Biochemist: The target is an Sm domain-containing protein from Candidatus Marsarchaeota, and the binder is a minibinder of 88 residues.
Target sequence: MSVGFRTIASETRTMLNKQVTVSLSNGKKYRGVLMSLDPENLHVCLSDAKEVGTETKETKKIPKLVLNGSLIVEVAMEESGLPLQLLMDQLAKIYPNNVRYIEDADTIIVAERVKVFNDGRVEGVGPIAERVKQIVEKLQKEVKQT
Starting binder sequence: SRARQVTLPVTIDGVPVLVIAARTKTALLLLHKRPRRRGVPLLHIERRGRRRAPLRLPDGRRLRRLPPRAARRLRRRVRRELRRAARS
Where on the target does this binder sit?

Structural biologist: It sits on a mixed surface. One side is a target helix with Ile8, Glu11 and Met15, preceded by a loop with Arg6 and Thr7. Next to it is the target strand Val73 to Met77, followed by an acidic loop with Glu78 and Glu79. Binder strand 4 pairs with that target strand through backbone hydrogen bonds, while binder arginines reach the acidic residues. Every pose and every verdict on binding here comes from structure prediction; none has been measured.

Biochemist: Take A27I/L31F/R37K first. Binder residues 27 and 37 are in loops, and 31 is in strand 3. How does the variant compare with the starting design, our current lead?

Structural biologist: It performs about level with the lead in silico, so the lead stays. Position 27 has no steady target contact before or after. Leu31 packs on target Glu11, but Phe31 doesn't, and Lys37 loses Arg37's salt bridge with target Glu79. The pose also shifts, and binder Lys33 lets go of Glu11. New packing by binder Val40 on Met77 and Arg47 on Ser70 may offset those losses.

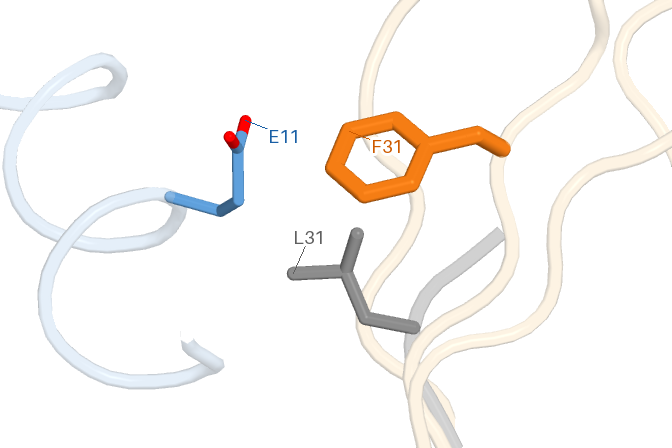
Close-up of L31F near target Glu11, with the old side chain gray, the new one orange and the target blue; the old binder is laid onto the new pose. In every panel, a dashed line is a polar contact in that particular model; the text follows the consensus of the predictions, so the two can differ.

Biochemist: Next is I20V/R61Y/L63F. Ile20 is in binder strand 2, Arg61 in a loop and Leu63 in strand 6.

Structural biologist: This variant underperforms the lead by a wide margin in silico. In the lead, Ile20 packs on target Ile8, Arg61 lies against Glu79 and Pro83, and Leu63 makes only slight contact with Ala76. The prediction doesn't settle on a reliable pose for the variant, so there are no new contacts to read. Tyr61 does lack arginine's positive charge beside Glu79, which may contribute, but the three substitutions can't be separated.

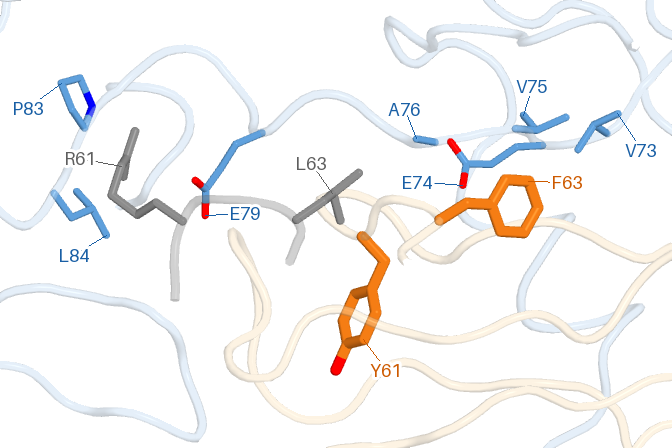
Close-up of R61Y and L63F near target Glu79, Pro83 and Ala76, with the variant laid onto the earlier design's pose.

Biochemist: What about R37V/H44W/A53E? That is a loop residue, a strand 4 residue and another loop residue.

Structural biologist: It falls far behind the lead in silico. Val37 gives up the salt bridge with target Glu79 and packs instead on Leu84, Gln85, Met88 and Tyr101. Trp44 packs on Glu74, where His44 has only light contact, and Glu53 finds no steady partner. The contacts don't explain so large a drop: Lys37 lost the same salt bridge in a variant that stayed level.

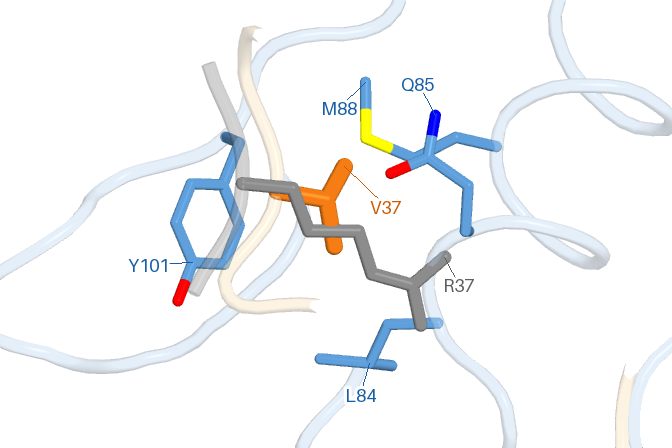
Close-up of R37V near target Leu84, Gln85, Met88 and Tyr101, with the old binder laid onto the new pose.

Biochemist: Now Q5Y/L18Y, with residue 5 in a binder loop and residue 18 in strand 2.

Structural biologist: The pair underperforms the lead in silico. The side chain of Gln5 hydrogen-bonds to the target backbone at Arg6 and Ile8 and packs on Thr7. Tyr5 keeps only the packing. Position 18 has no steady contact either way. Binder Arg47 gains contacts with Ser70 and the backbone of Ile72, while Lys33 loses its packing on Glu11. The likeliest cost is the lost hydrogen bonding at position 5.

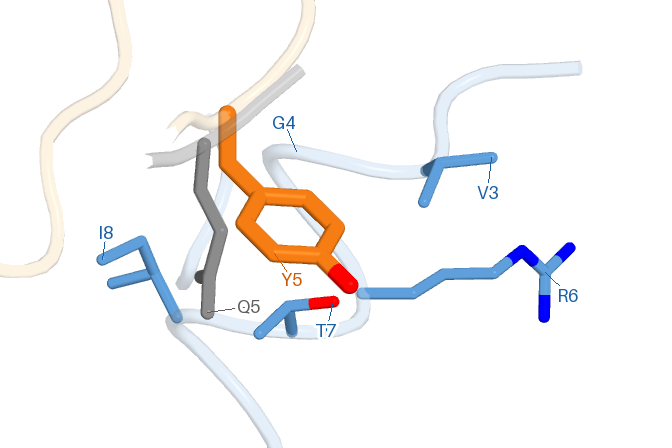
Close-up of Q5Y near target Arg6, Thr7 and Ile8.

Biochemist: L29K/R61E changes a strand 3 residue and the loop arginine at 61. How does it do?

Structural biologist: Much worse than the lead in silico. Leu29 packs on target Ile8, and Arg61 on Glu79 and Pro83. With both replaced, no dependable pose emerges. Charge is a plausible culprit, since lysine is a poor match for oily Ile8 and Glu61 would bring a negative charge towards Glu79. The variant can't say which matters more.

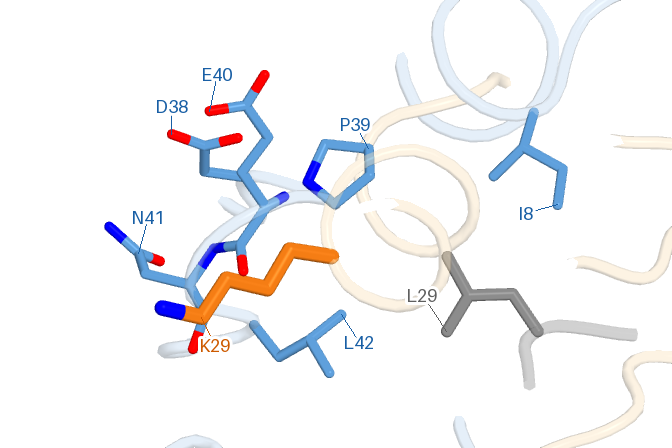
Close-up of L29K near target Ile8 and Leu42, with the variant laid onto the earlier design's pose.

Biochemist: And L18D/A21Y/R61V? Residues 18 and 21 are both in binder strand 2.

Structural biologist: That one also trails the lead badly in silico, again without a trustworthy pose. Leu18 has no steady target contact in the lead, and Ala21 only brushes Ile8. Arg61 has the most to lose, and valine can't supply its positive charge near Glu79. That is only a partial explanation, because Tyr21 and Asp18 arrive at the same time.

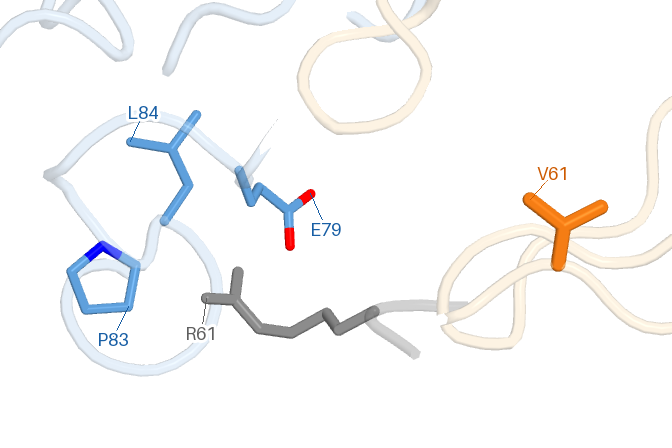
Close-up of R61V near target Glu79, Pro83 and Leu84, with the variant laid onto the earlier design's pose.

Biochemist: Consider Q5E/H32F/L42V: the loop residue at 5, then one residue each in strands 3 and 4.

Structural biologist: It outperforms the lead in silico, so all three substitutions carry forward. The Glu5 side chain hydrogen-bonds to the target backbone at Arg6, Thr7 and Ile8 and to Thr7 itself, and it also packs on Phe5 and Thr7. Val42 keeps leucine's packing on Glu74 and Ala76, while position 32 has no steady contact before or after. Elsewhere, binder Ile20 reaches Thr7, Arg34 forms a salt bridge with Glu103 and Arg36 packs on Asp104. The fuller hydrogen bonding at position 5 may help, though no variant isolates it.

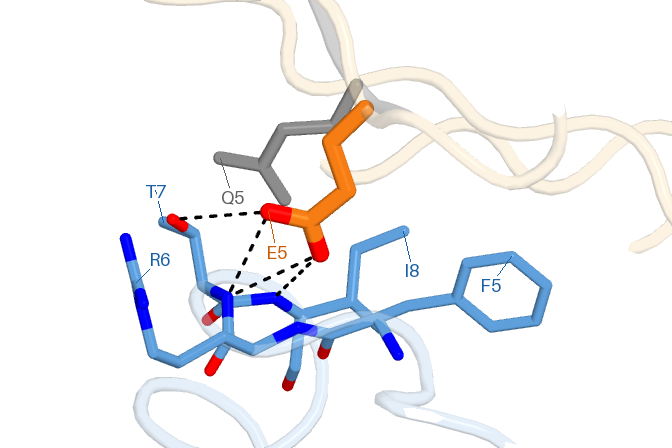
Close-up of Q5E near target Phe5, Arg6, Thr7 and Ile8.

Biochemist: On that new lead, try R2P/I20T/L66V. Residues 2 and 66 are in loops, and 20 is in strand 2.

Structural biologist: It comes out level with the current lead in silico, which therefore stays. Thr20 packs on target Thr7 and Ile8 just as Ile20 does. Pro2 gains packing on Phe5 and Arg6, and position 66 remains without contact. Binder Glu5 adds a backbone pairing with Gly4, but Arg34 and Arg36 lose Glu103 and Asp104. Those gains and losses may roughly cancel.

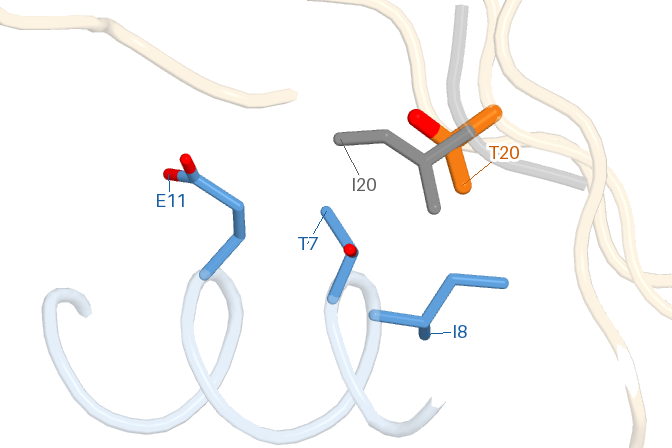
Close-up of I20T near target Thr7, Ile8 and Glu11.

Biochemist: P41A/L43Y changes two residues in binder strand 4. What happens?

Structural biologist: The variant underperforms the lead in silico. Ala41 loses proline's packing on target Met15 and Met77 but hydrogen-bonds with Met77, backbone to backbone. Tyr43 keeps its backbone bond with Val75 and adds packing on Ile8 and Leu37. Binder Gly39 and Leu63 also gain contacts with Glu79 and Glu78. Against that, Ile45 loses its packing on Val73, and Arg34 and Arg36 lose their acidic partners. Tyrosine's bulk may disturb the strand, but Ala41 could share the blame.

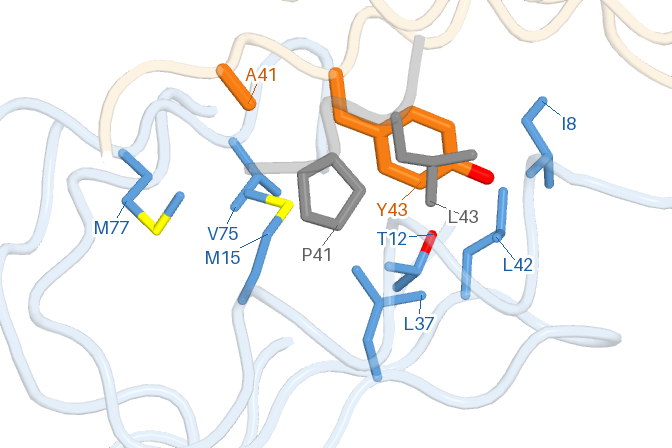
Close-up of L43Y and P41A near target Ile8, Met15, Leu37, Val75 and Met77.

Biochemist: Then I20T/R65E, in binder strands 2 and 6?

Structural biologist: There is no real difference from the lead in silico. Thr20 again packs on target Thr7 and Ile8, and residue 65 has no steady contact as arginine or glutamate. Binder Glu5 gains packing on Ile8, while Leu8 and Glu81 touch Met1. Threonine probably passes because it is still large enough to fill that contact.

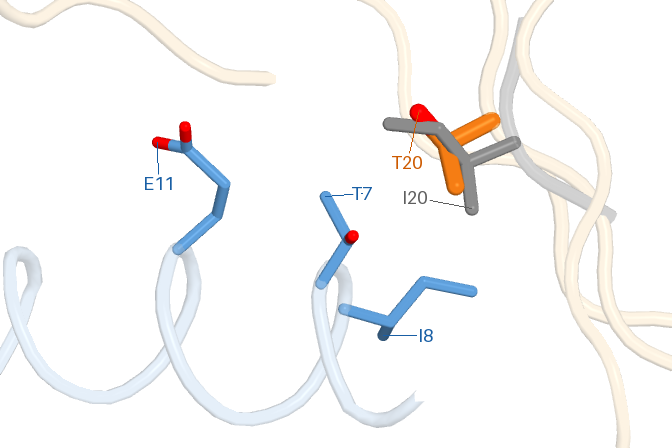
Close-up of I20T near target Thr7, Ile8 and Glu11.

Biochemist: R2P/R36P/P41S touches two binder loop positions and the start of strand 4.

Structural biologist: It matches the lead in silico without displacing it. Pro2 makes no steady contact this time. Pro36 swaps Asp104 for packing on target Met88 and Tyr101, and Arg34 loses its salt bridge with Glu103. Ser41 drops the packing on Met15 and Met77 but gains a backbone hydrogen bond with Met77. That bond may compensate for the smaller side chain.

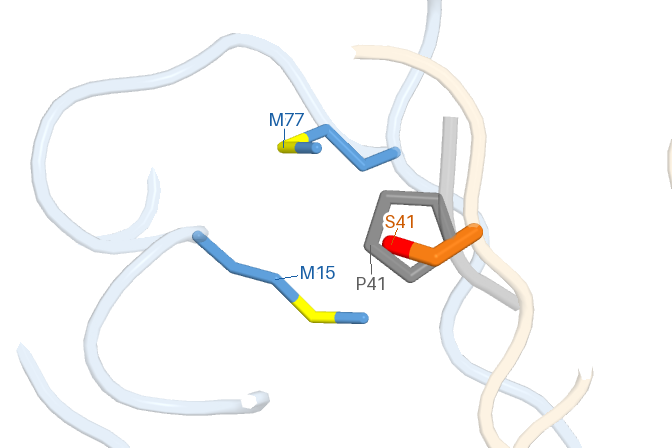
Close-up of P41S near target Met15 and Met77, with the old binder laid onto the new pose.

Biochemist: How about T24A/I45Y, a loop residue and a strand 4 residue?

Structural biologist: It underperforms the current lead in silico, and the contacts don't show why. Ala24 still packs on target Phe5. Tyr45 keeps all of isoleucine's packing on Leu42, Ile72 and Val73, as well as the backbone bond with Val73. Binder Leu43 even gains Leu37. Arg34 and Arg36 lose Glu103 and Asp104, but the same losses occurred in a variant that stayed level. Tyrosine's extra size and polarity may suit this oily patch less well.

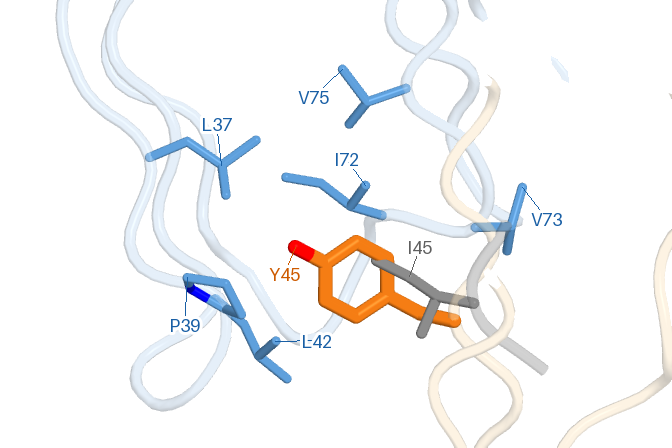
Close-up of I45Y near target Leu42, Ile72 and Val73.

Biochemist: L43E/R47Q affects strand 4 and the loop after it. What does the prediction say?

Structural biologist: It says the variant is far weaker than the lead in silico. Leu43 holds a backbone hydrogen bond with target Val75, whereas Glu43 loses it and only grazes Ala76 and Met77. Gln47 gains several contacts, including a backbone pairing with Val73. Even so, the pose shifts, and Ile45, Arg61 and Arg36 lose packing on Val73, Glu79 and Asp104. Broken strand pairing at position 43 is a reasonable suspect, though Gln47 can't be excluded.

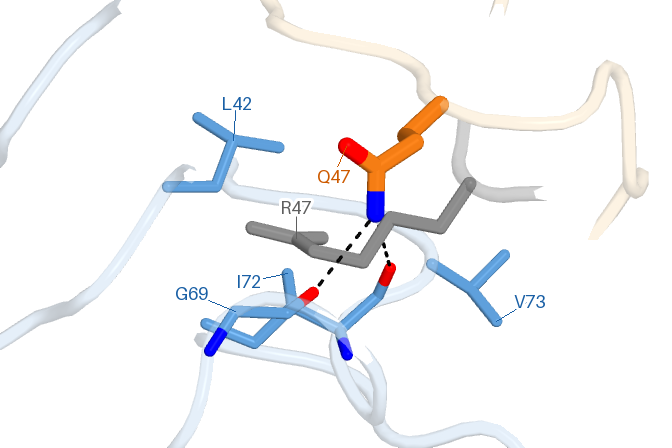
Close-up of R47Q near target Leu42, Gly69, Ile72 and Val73, with the old binder laid onto the new pose.

Biochemist: A3E/R61N returns to the binder's loops. How does it rank?

Structural biologist: On a par with the lead in silico, so nothing carries forward. Glu3 picks up packing on target Phe5. Asn61 leaves Glu79, but its side chain hydrogen-bonds to the backbone of Leu82 and it packs on Pro83. Arg36 loses Asp104. Asparagine's polarity may partly make up for the missing arginine.

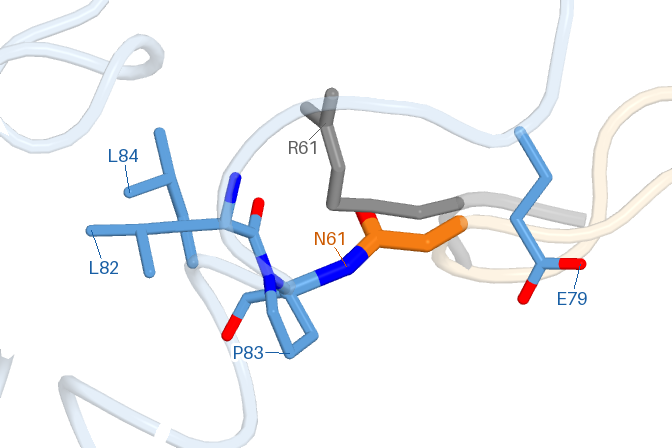
Close-up of R61N near target Glu79, Leu82 and Pro83, with the old binder laid onto the new pose.

Biochemist: P41F/H44F puts two phenylalanines into strand 4.

Structural biologist: It neither gains nor loses ground against the lead in silico. Phe41 packs on target Glu11, Met15 and Met77 and pairs with the Met77 backbone. Phe44 still packs on Glu74 but can't keep histidine's hydrogen bond to it. Binder Gly39 and Leu63 gain Glu79 and Glu78, while Arg34 and Arg36 lose Glu103 and Asp104. The added packing may balance the lost polar contacts.

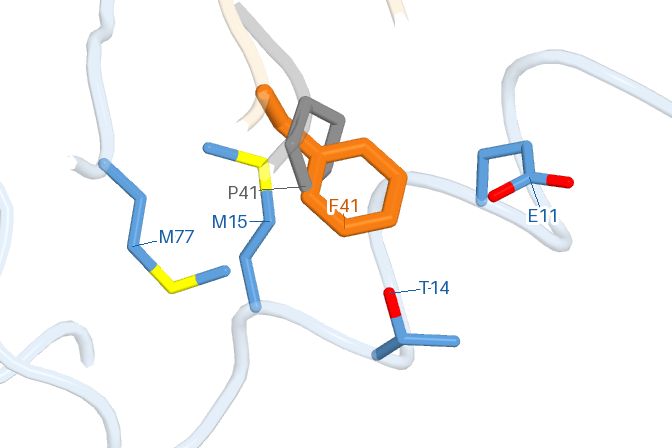
Close-up of P41F near target Glu11, Thr14, Met15 and Met77, with the old binder laid onto the new pose.

Biochemist: What of L31N/R36A/R62Q, in strand 3, a loop and strand 6?

Structural biologist: The variant underperforms the lead in silico. Asn31 still packs on target Glu11, Ala36 no longer reaches Asp104, and Gln62 loses a faint touch on Glu79. Arg34's salt bridge with Glu103 goes too, although binder Leu18 and Ile20 gain Arg6 and Glu11. Polar asparagine may suit position 31 less well than an oily side chain, but the contacts leave that open.

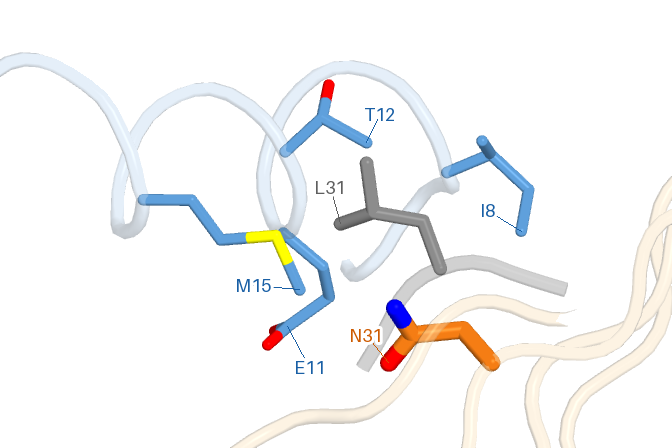
Close-up of L31N near target Ile8, Glu11, Thr12 and Met15.

Biochemist: K33I/P41A pairs a strand 3 residue with the start of strand 4. Where does it land?

Structural biologist: It outperforms the lead in silico, and both substitutions carry forward. Lys33 packs on target Glu11 and forms a salt bridge with it. Ile33 gives up that charge pair but packs on both Arg6 and Glu11. Ala41 trades packing on Met15 and Met77 for a backbone bond with Met77. Binder Arg34 switches its salt bridge from Glu103 to Glu79 and adds a hydrogen bond from its own backbone to Arg6. Glu5 also packs on Ile8, while Arg36 leaves Asp104. Ile33's broader packing may help, but the credit is shared with Ala41.

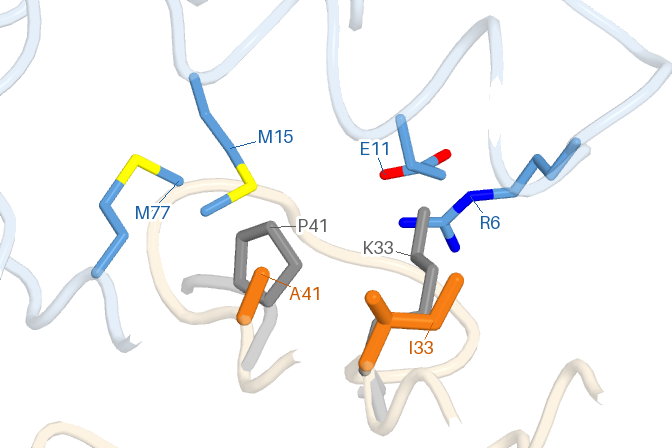
Close-up of P41A and K33I near target Arg6, Glu11, Met15 and Met77, with the old binder laid onto the new pose.

Biochemist: Against this newer lead, how does R37M/L43A/R61S fare? Two loop arginines and a strand 4 leucine change.

Structural biologist: It underperforms in silico. Met37 packs on target Leu84, Gln85, Met88 and Tyr101 but loses arginine's hydrogen bond to Gln85. Ala43 retains the backbone bond with Val75, and binder Leu29 gains Leu42. Ser61 still touches Glu79 but loses the salt bridge with it and the packing on Pro83. Losing positive charge beside the acidic loop is a likely part of the cost.

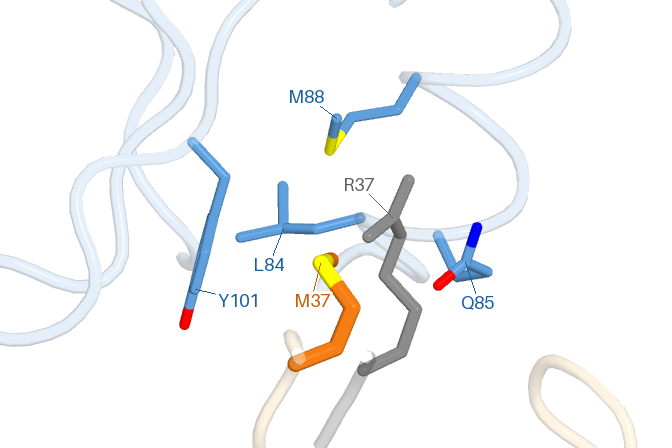
Close-up of R37M near target Leu84, Gln85, Met88 and Tyr101.

Biochemist: And R38K/V42R/R61K, where two loop arginines become lysines and a strand 4 valine becomes arginine?

Structural biologist: This variant underperforms the lead in silico as well. Arg42 forms salt bridges with target Glu74 and Glu78. However, Lys38 loses arginine's salt bridge with Glu11, and Lys61 has only faint contact around Glu79. Binder Arg34 also loses Arg6 and Glu79, and Ala53 loses Val73. The new charge pairs probably don't repay the ones that disappear.

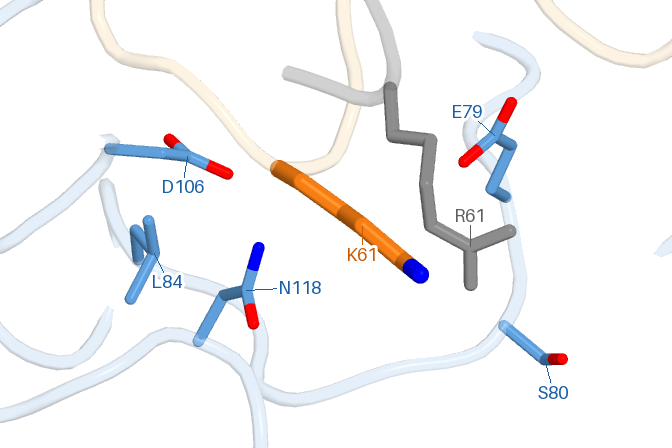
Close-up of R61K near target Glu79, Ser80 and Leu84, with the old binder laid onto the new pose.

Biochemist: So which design finishes on top, and what does it contain?

Structural biologist: The K33I/P41A variant remains the best. It carries Q5E, H32F, K33I, P41A and L42V, and it outperforms the starting design by a large margin in silico, with a confidently predicted interface.
Final binder sequence: SRAREVTLPVTIDGVPVLVIAARTKTALLLLFIRPRRRGVAVLHIERRGRRRAPLRLPDGRRLRRLPPRAARRLRRRVRRELRRAARS

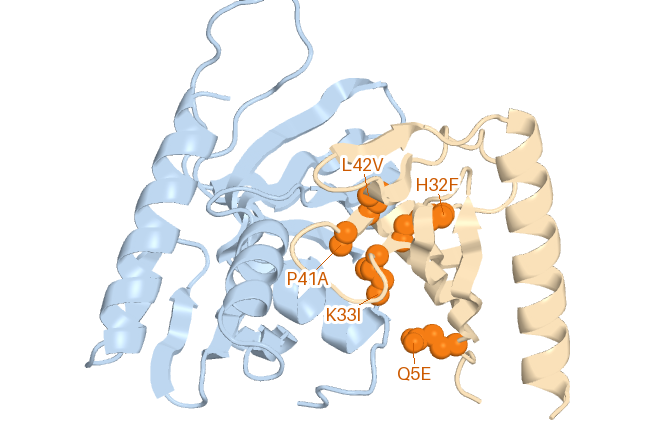
The whole final complex, with the target pale blue, the binder pale orange and the side chains that differ from the start shown as orange spheres.

Biochemist: What does this target want from a binder, then?

Structural biologist: The predictions favor three things.

First, they favor a polar side chain at binder position 5 that can hydrogen-bond to the target backbone around Arg6 to Ile8. Glutamate sits in the best design, while tyrosine loses those bonds.

Second, they favor oily side chains facing the target helix: leucine at 29 and 31, and isoleucine at 33. Position 20 accepts isoleucine or threonine. In strand 4, keep the backbone pairing with Val73, Val75 and Met77, with valine at 42, leucine at 43 and isoleucine at 45. Position 41 is tolerant: serine and phenylalanine both hold level, and alanine is in the best design.

Third, they favor arginines near the acidic residues: 34 and 61 for Glu79, 38 for Glu11 and 56 for Glu74. Arg37 bonds to Gln85, while Arg47 and Arg50 reach the backbone at Gly69 and Ser70. Asparagine at 61 and lysine at 37 each appear in a variant that holds level, so neither arginine looks irreplaceable.

As for what to avoid, be wary of lysine at 29, glutamate at 43 or 61, and tyrosine at 43 or 45. Each appears only in a weaker variant alongside other substitutions, so these are cautions, not proven faults. New contacts alone are also a poor guide, because several variants gain them and still underperform in silico.